Designing an antibody against ubiquitin carboxyl-terminal hydrolase 19

How does an antibody grip a surface where greasy side chains lie among charged ones? This site on ubiquitin carboxyl-terminal hydrolase 19 mixes phenylalanines, leucine and isoleucine with arginines, acidic residues and exposed backbone. A binder has to cover the nonpolar patches while compensating the polar groups it takes away from water.

The target: GSSGSSGVDEPESMVNLAFVKNDSYEKGPDSVVVHVYVKEICRDTSRVLFREQDFTLIFQTRDGNFLRLHPGCGPHTTFRWQVKLRNLIEPEQCTFCFTASRIDICLRKRQSQRWGGLEAPAARVGGASGPSSG

The starting antibody Fv: VH: EVKLEESGAELVRPGASVTLSCAASGYLFIIYNMHWVKQPPVGGLEWIGTLEPLEGITAYNQNFKGRATLTADKSSSTAYMELRSLTSEDSAVYYCTRTYIGYDKRSNSKGLDYWGQGTSVTVSS VL: DIQMTQSPSSLSASLGGKVTITCQSSQDRINNVGWYQHKPGKGPRLLIHYTSRLLPDIPSRFSGSGSGRDYSFSISNLEPEDTATYYCLQTRRLPLTFGAGTKLELK

This is the structural model for those sequences.
Amino acid sequence: GSSGSSGVDEPESMVNLAFVKNDSYEKGPDSVVVHVYVKEICRDTSRVLFREQDFTLIFQTRDGNFLRLHPGCGPHTTFRWQVKLRNLIEPEQCTFCFTASRIDICLRKRQSQRWGGLEAPAARVGGASGPSSG
Amino acid sequence: EVKLEESGAELVRPGASVTLSCAASGYLFIIYNMHWVKQPPVGGLEWIGTLEPLEGITAYNQNFKGRATLTADKSSSTAYMELRSLTSEDSAVYYCTRTYIGYDKRSNSKGLDYWGQGTSVTVSS
Amino acid sequence: DIQMTQSPSSLSASLGGKVTITCQSSQDRINNVGWYQHKPGKGPRLLIHYTSRLLPDIPSRFSGSGSGRDYSFSISNLEPEDTATYYCLQTRRLPLTFGAGTKLELK
Repeated sequence: GSSGSSGVDEPESMVNLAFVKNDSYEKGPDSVVVHVYVKEICRDTSRVLFREQDFTLIFQTRDGNFLRLHPGCGPHTTFRWQVKLRNLIEPEQCTFCFTASRIDICLRKRQSQRWGGLEAPAARVGGASGPSSG
Repeated sequence: EVKLEESGAELVRPGASVTLSCAASGYLFIIYNMHWVKQPPVGGLEWIGTLEPLEGITAYNQNFKGRATLTADKSSSTAYMELRSLTSEDSAVYYCTRTYIGYDKRSNSKGLDYWGQGTSVTVSS
Repeated sequence: DIQMTQSPSSLSASLGGKVTITCQSSQDRINNVGWYQHKPGKGPRLLIHYTSRLLPDIPSRFSGSGSGRDYSFSISNLEPEDTATYYCLQTRRLPLTFGAGTKLELK
């Protein structure tokens, strides 16, 4: 039952999303804004986790249109969407907000440079650079 | 109801290691960072480090780097801190505490909103 | 690292009165400052976050304010249960850093 959602009895099931409806844009030299179009987010069980070069959105929702896209899922399903970023961010300076109609994410760039896109390009074989240290 | 239940008091000798546990209940464990804080007998509170349970990612206060290891078991919603090479200066009460984040379009407010009851560690020669 | 210089180290005050505790940060405009109450035998309790935002169930006689480097915390209409040690904590950047604490006693 519902008691399992608190992590007392067993781990909650998690659905990893390859895609969720979103858009993004650069806001000046220092920020990238991401809008994720899922409604009715359950605030107590939803959060964005920021790291040096990615973020993970974890959420539960009562959005019927979203849930119809995921057969077998319901309001107690935990969804995960991880985005590997084109460039480094400052995790402690990033913010998120759940509104009635969407999820707003603001990424603080580590270096004031134009990204030209949100996601890291496909992995590059032969490069010497590994994941950046924070 | 959110609860953080810490392990019992420890009496240890210098040079030994100790592992403290913090069992969480009443919330979704994987989405909240867990922090550890030291309260020595004299002096104020000192932050030790943080752990993100989802991916196991950690960060440490420089004063504890190399001596403290933070881990978590997602299946039991339990966080752990191992503290090695203990000296009398490590005698203290140790707290686990989680991150609260307040939602705001301009900034996310952060605070440590729930705390365990504390674990007393006494290092005696 | 951000240092938080808290003052005074101790206070003695009368029931029904008002006290003010301050923290000065080593860096400007940190804003993410919380205030904690700590009683013996218990874990600290978060009262105020982001300078001035009270948590639910915290009485309005507790208040916070500040900007830049200067942050203040006040308790009005002091009650016996307010006897405790109070800490500021900045959560803008790692490492998280506490002020040294203020021990409040009521007469």

All structures and outcomes here are computed, with each change's effect inferred from a modelled interface rather than measured. HC and LC mark the antibody's heavy and light chain residues, numbered sequentially along each chain; unmarked residues belong to the target. Each mutant is compared with the baseline, the best design so far.

1. HC Tyr103 hydrogen-bonds to the backbone of Arg43 and Ser46 and lies against Phe96 and Phe98, while HC Ser107 grazes Thr95. What is the expected affinity change for HC Tyr103 to Trp with HC Ser107 to His? Prediction: a decrease. The tryptophan only brushes Phe96, the histidine finds no steady partner, and the antibody shifts, losing the salt bridge from HC Lys110 to Glu92. The larger ring may fit poorly, though either change could be responsible.

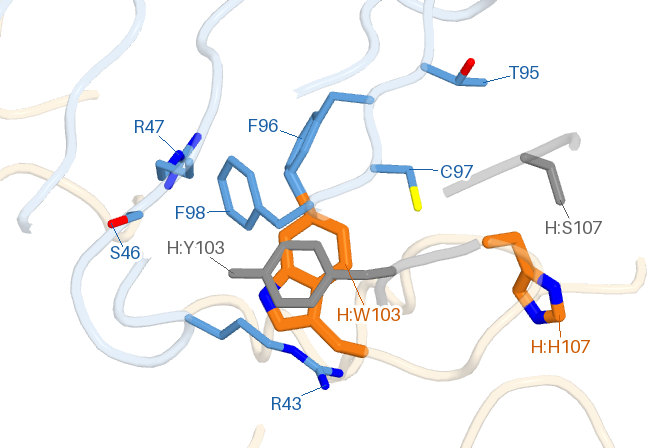
HC Tyr103 to Trp and HC Ser107 to His, with old side chains gray, new ones orange, and target residues including Arg43, Phe96 and Phe98 blue. Only one of the repeated predictions is pictured each time, with dashes for its possible hydrogen bonds; some don't hold up in repeat predictions, and the text doesn't count them.

2. HC Tyr32 bonds to the Asp44 backbone and rests on Arg47; LC Leu94 just reaches Glu92. Would HC Tyr32 to His with LC Leu94 to Thr hurt binding? Prediction: no, it should help, and both changes enter the baseline. The histidine hydrogen-bonds to Arg47, and the threonine makes a backbone hydrogen bond with Glu92. Together these may outweigh the lost contacts of HC Lys110 with Glu92 and HC Leu54 with Met14.

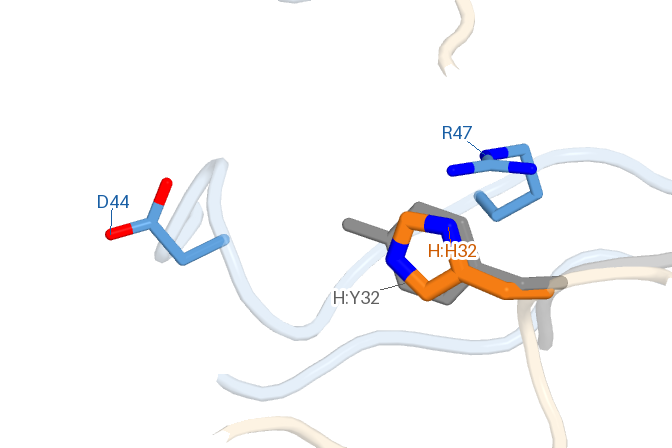
HC Tyr32 to His, beside Asp44 and Arg47.

3. HC Tyr27 has no steady target contact, and LC Arg93 leans on Glu92. Which way does binding move with HC Tyr27 to Lys and LC Arg93 to Ser? Prediction: downward. The lysine scarcely reaches Thr45, and the serine lets go of the target. Removing a positive charge beside Glu92 is a plausible cost, though this pair does not isolate it.

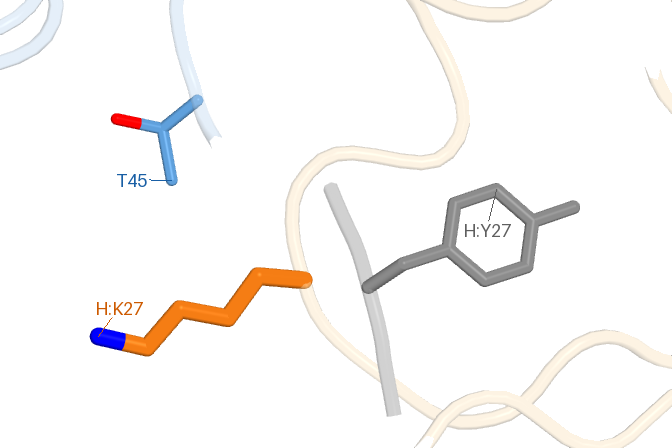
HC Tyr27 to Lys, near Thr45.

4. With LC Arg93 still against Glu92, what should LC Arg93 to Lys do to affinity? Prediction: nothing to speak of, so arginine stays. The lysine meets Glu92 only lightly, while HC Asn108 gains contact with Phe96. Perhaps charge matters more here than exact shape.

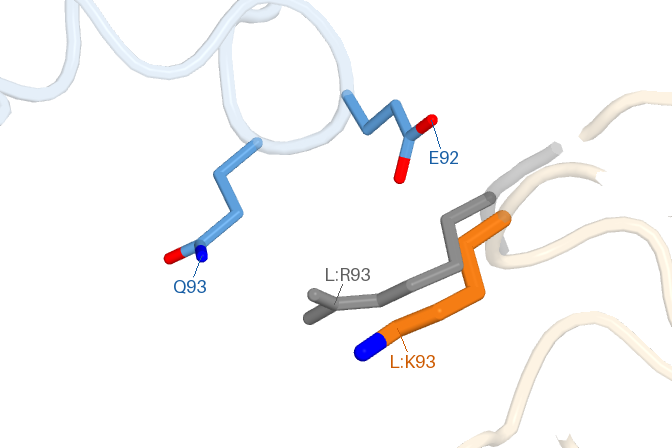
LC Arg93 to Lys, with Glu92 and Gln93.

5. HC Lys110 now only skims Glu92. Would HC Lys110 to Arg weaken the grip? Prediction: no, it should strengthen it, and the change is kept. The arginine itself has no steady partner. HC Leu54 regains Met14, but other contacts go, including the bond from HC His32 to Arg47. The contacts do not explain this gain.

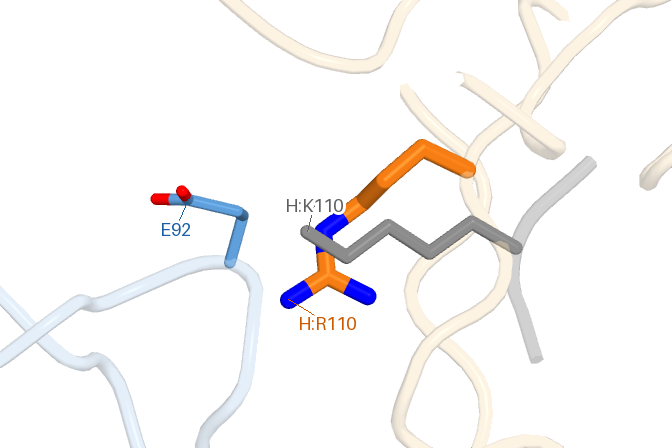
HC Lys110 to Arg, near Glu92.

6. HC Leu28 rests on Thr45, and HC Ser107 now lies against Phe96 and bonds to its backbone. Where does binding go with HC Leu28 to Asn and HC Ser107 to Val? Prediction: sharply downward. The asparagine stays on Thr45 and adds a hydrogen bond to its backbone, while the valine leaves Phe96 and grazes Thr95. A new hydrogen bond may not repay the cost of shedding water, but the two changes cannot be judged separately.

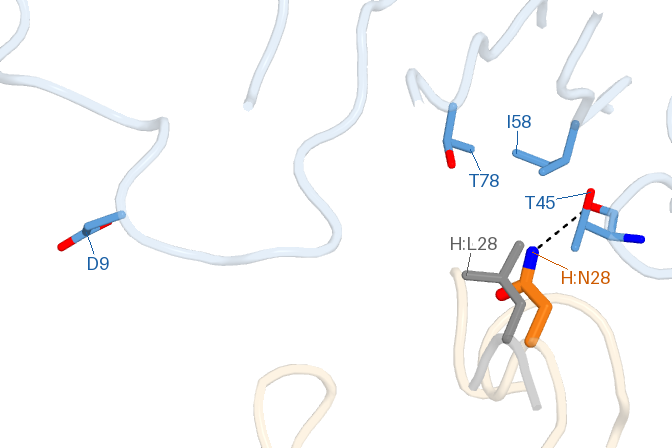
HC Leu28 to Asn, among Thr45, Ile58 and Thr78.

7. HC Ile101 sits against Arg47 and shares a backbone hydrogen bond with it. What affinity change do we expect from HC Ile101 to Tyr? Prediction: a decrease. The tyrosine still touches and bonds to Arg47, but HC Ser107 loses Phe96 and HC Leu54 loses Thr56. Accommodating the ring probably disturbs the fit elsewhere.

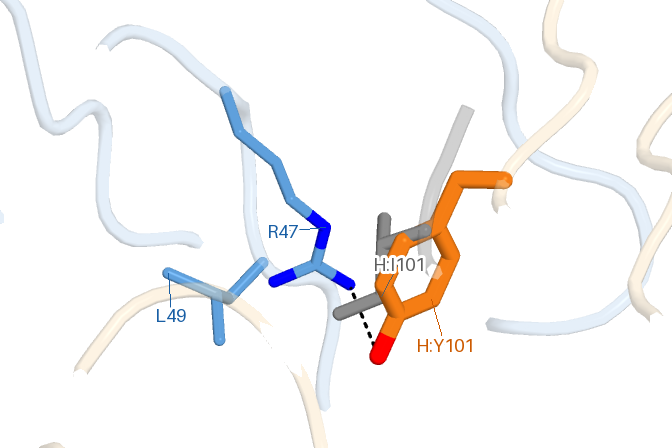
HC Ile101 to Tyr, beside Arg47 and Leu49.

8. HC Glu55 forms a salt bridge with Arg80. HC Asp104 forms another with Arg43, touches Cys97, and bonds to the backbone of Phe96 and Phe98. Would HC Glu55 to Arg with HC Asp104 to Tyr hurt binding? Prediction: yes, badly. The model cannot place the antibody with confidence, so no new contacts can be described. Removing both acids from target arginines, and making one of them positive, likely spoils the charge match.

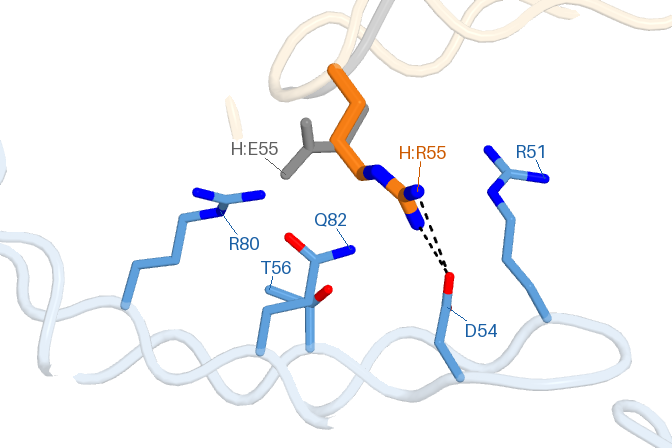
HC Glu55 to Arg, with Arg51, Thr56 and Arg80.

9. HC Leu54 nestles among Met14, Leu49, Thr56 and Ile58, and HC Ser107 holds Phe96. In which direction do HC Leu54 to Gly and HC Ser107 to Arg take binding? Prediction: far downward. Neither new residue keeps a steady contact, and the antibody shifts. Glycine has no side chain to cover that largely nonpolar patch, a likely cost, though the arginine may contribute.

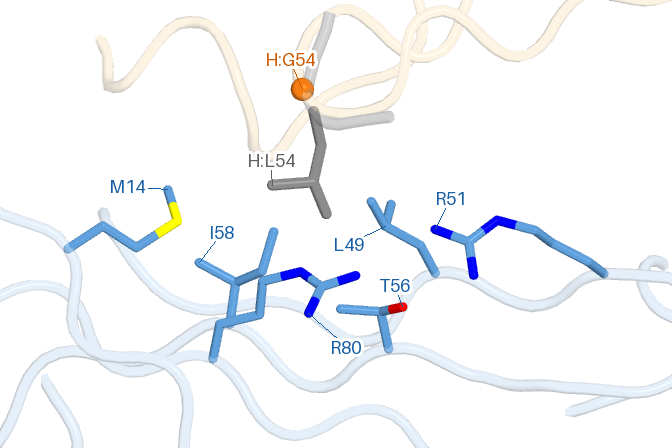
HC Leu54 to Gly, with Met14, Leu49, Thr56 and Ile58.

10. HC Ser107 still touches Phe96 and bonds to its backbone. What is the expected affinity change for HC Ser107 to Ile alone? Prediction: an increase, giving a new baseline. The isoleucine merely brushes Thr95, but HC Ile101 regains Phe96, and HC Lys105 gains a backbone bond with Thr95 and contact with Cys97. The benefit seems indirect, through a rearranged CDR-H3 loop. Since valine is similar, suspicion in mutant 6 leans toward HC Asn28, without proof.

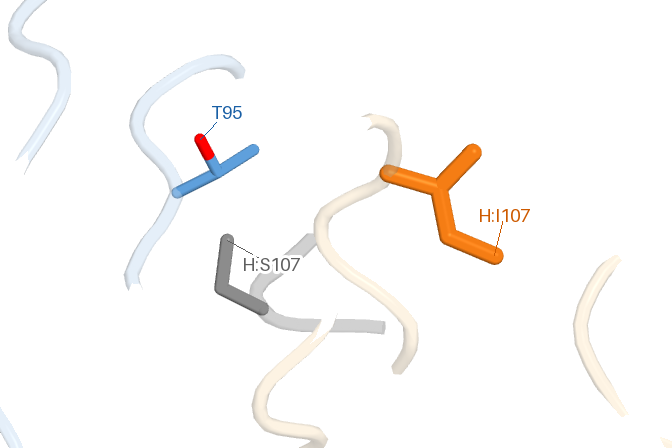
HC Ser107 to Ile near Thr95, with the old binder laid onto the new pose.

11. In this baseline, HC Arg110 lies against Glu92. Would HC Arg110 to Tyr hurt how the antibody sticks? Prediction: yes, greatly. The tyrosine has no steady partner, and backbone bonds vanish between HC Asp104 and Phe96 and between HC Lys105 and Thr95. Arginine may support the loop near Glu92 better than either lysine or tyrosine.

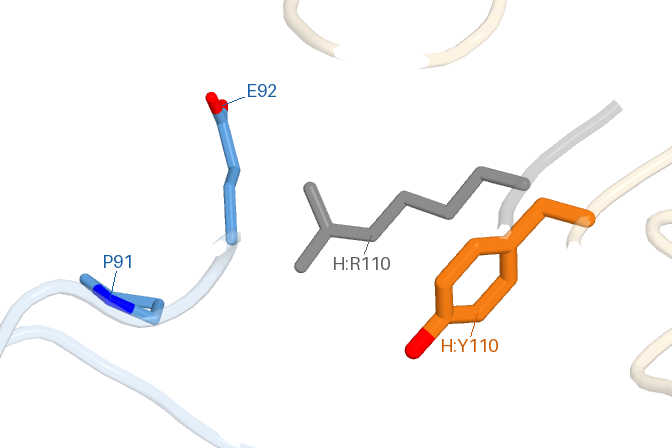
HC Arg110 to Tyr, beside Pro91 and Glu92.

12. HC Asn108 hydrogen-bonds to the backbone of Pro91 and Cys94. Which way does HC Asn108 to Phe move binding? Prediction: downward. The ring settles on Thr95 and Phe96, the pose shifts, and HC Ile101 loses its backbone bond with Arg47. The added nonpolar contact apparently cannot replace the amide's hydrogen bonds.

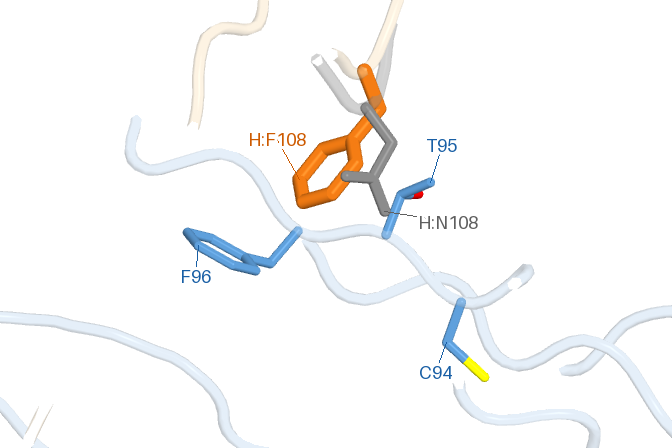
HC Asn108 to Phe near Cys94, Thr95 and Phe96, with the old binder overlaid on the new pose.

13. HC Tyr103 now contacts Arg43, Arg47, Phe96 and Phe98, and LC Arg92 forms a salt bridge with Glu92. What should HC Tyr103 to His with LC Arg92 to Tyr do to affinity? Prediction: lower it. The histidine keeps both phenylalanines and bonds to the Arg43 backbone, but loses Arg47. The new tyrosine touches Glu92 without pairing its charge. Either loss could account for the drop.

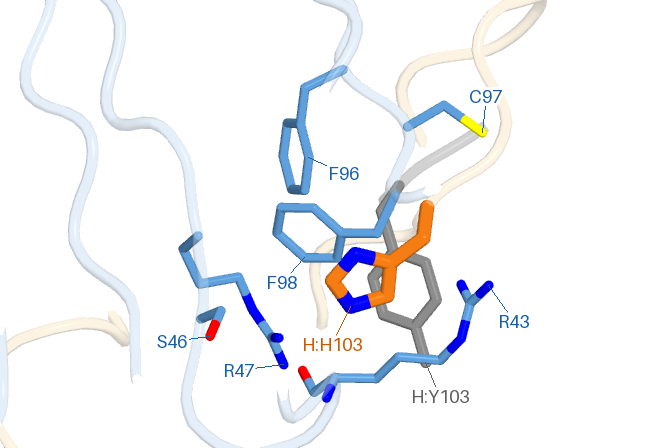
HC Tyr103 to His, among Arg43, Arg47, Phe96 and Phe98.

14. HC Glu55 pairs with Arg80, and HC Ile107 grazes Thr95. Would HC Glu55 to Tyr with HC Ile107 to Asn hurt binding? Prediction: yes, severely. The tyrosine trades the salt bridge for contact with Arg51 and a hydrogen bond to Thr56. The asparagine still grazes Thr95, but the loop's backbone bonds with Thr95 and Phe96 disappear. Lost charge pairing and a loosened loop may both contribute.

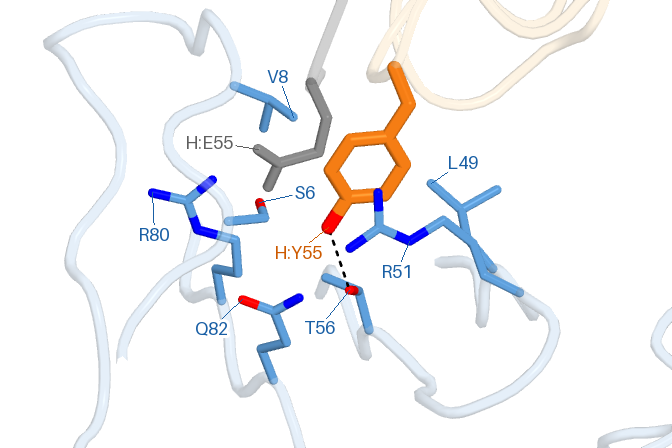
HC Glu55 to Tyr, beside Arg51, Thr56 and Arg80.

The best design is mutant 10, which carries HC Tyr32 to His, HC Ser107 to Ile, HC Lys110 to Arg and LC Leu94 to Thr. It is predicted to bind far better than the start, with a confidently modelled interface.

Its sequence: VH: EVKLEESGAELVRPGASVTLSCAASGYLFIIHNMHWVKQPPVGGLEWIGTLEPLEGITAYNQNFKGRATLTADKSSSTAYMELRSLTSEDSAVYYCTRTYIGYDKRINSRGLDYWGQGTSVTVSS VL: DIQMTQSPSSLSASLGGKVTITCQSSQDRINNVGWYQHKPGKGPRLLIHYTSRLLPDIPSRFSGSGSGRDYSFSISNLEPEDTATYYCLQTRRTPLTFGAGTKLELK

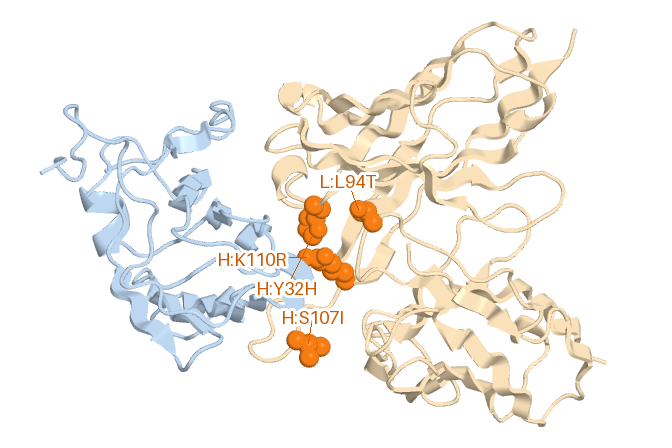
The final complex, with the target pale blue, the binder pale orange, and side chains that differ from the start as orange spheres.

So what does this target want? The predictions favor nonpolar cover from HC Ile30, HC Ile31 and HC Leu54 over Met14, Leu49 and Ile58, with HC Ile101 and HC Tyr103 against Arg47 and Phe96. They favor matched charges: acids at HC 52 and HC 55 facing Arg51 and Arg80, and positive side chains at LC 92, LC 93 and HC 110 around Glu92, preferably arginine at the last. They also favor a CDR-H3 that hydrogen-bonds along the stretch from Pro91 to Phe96 through HC Asp104, HC Lys105 and HC Asn108, apparently helped by isoleucine at HC 107. They disfavor aromatic replacements at HC 101, HC 108 and HC 110. Less certainly, since the evidence comes from paired changes, they also disfavor resizing HC Tyr103, giving up HC Leu28 or HC Leu54, and removing the acid at HC 55.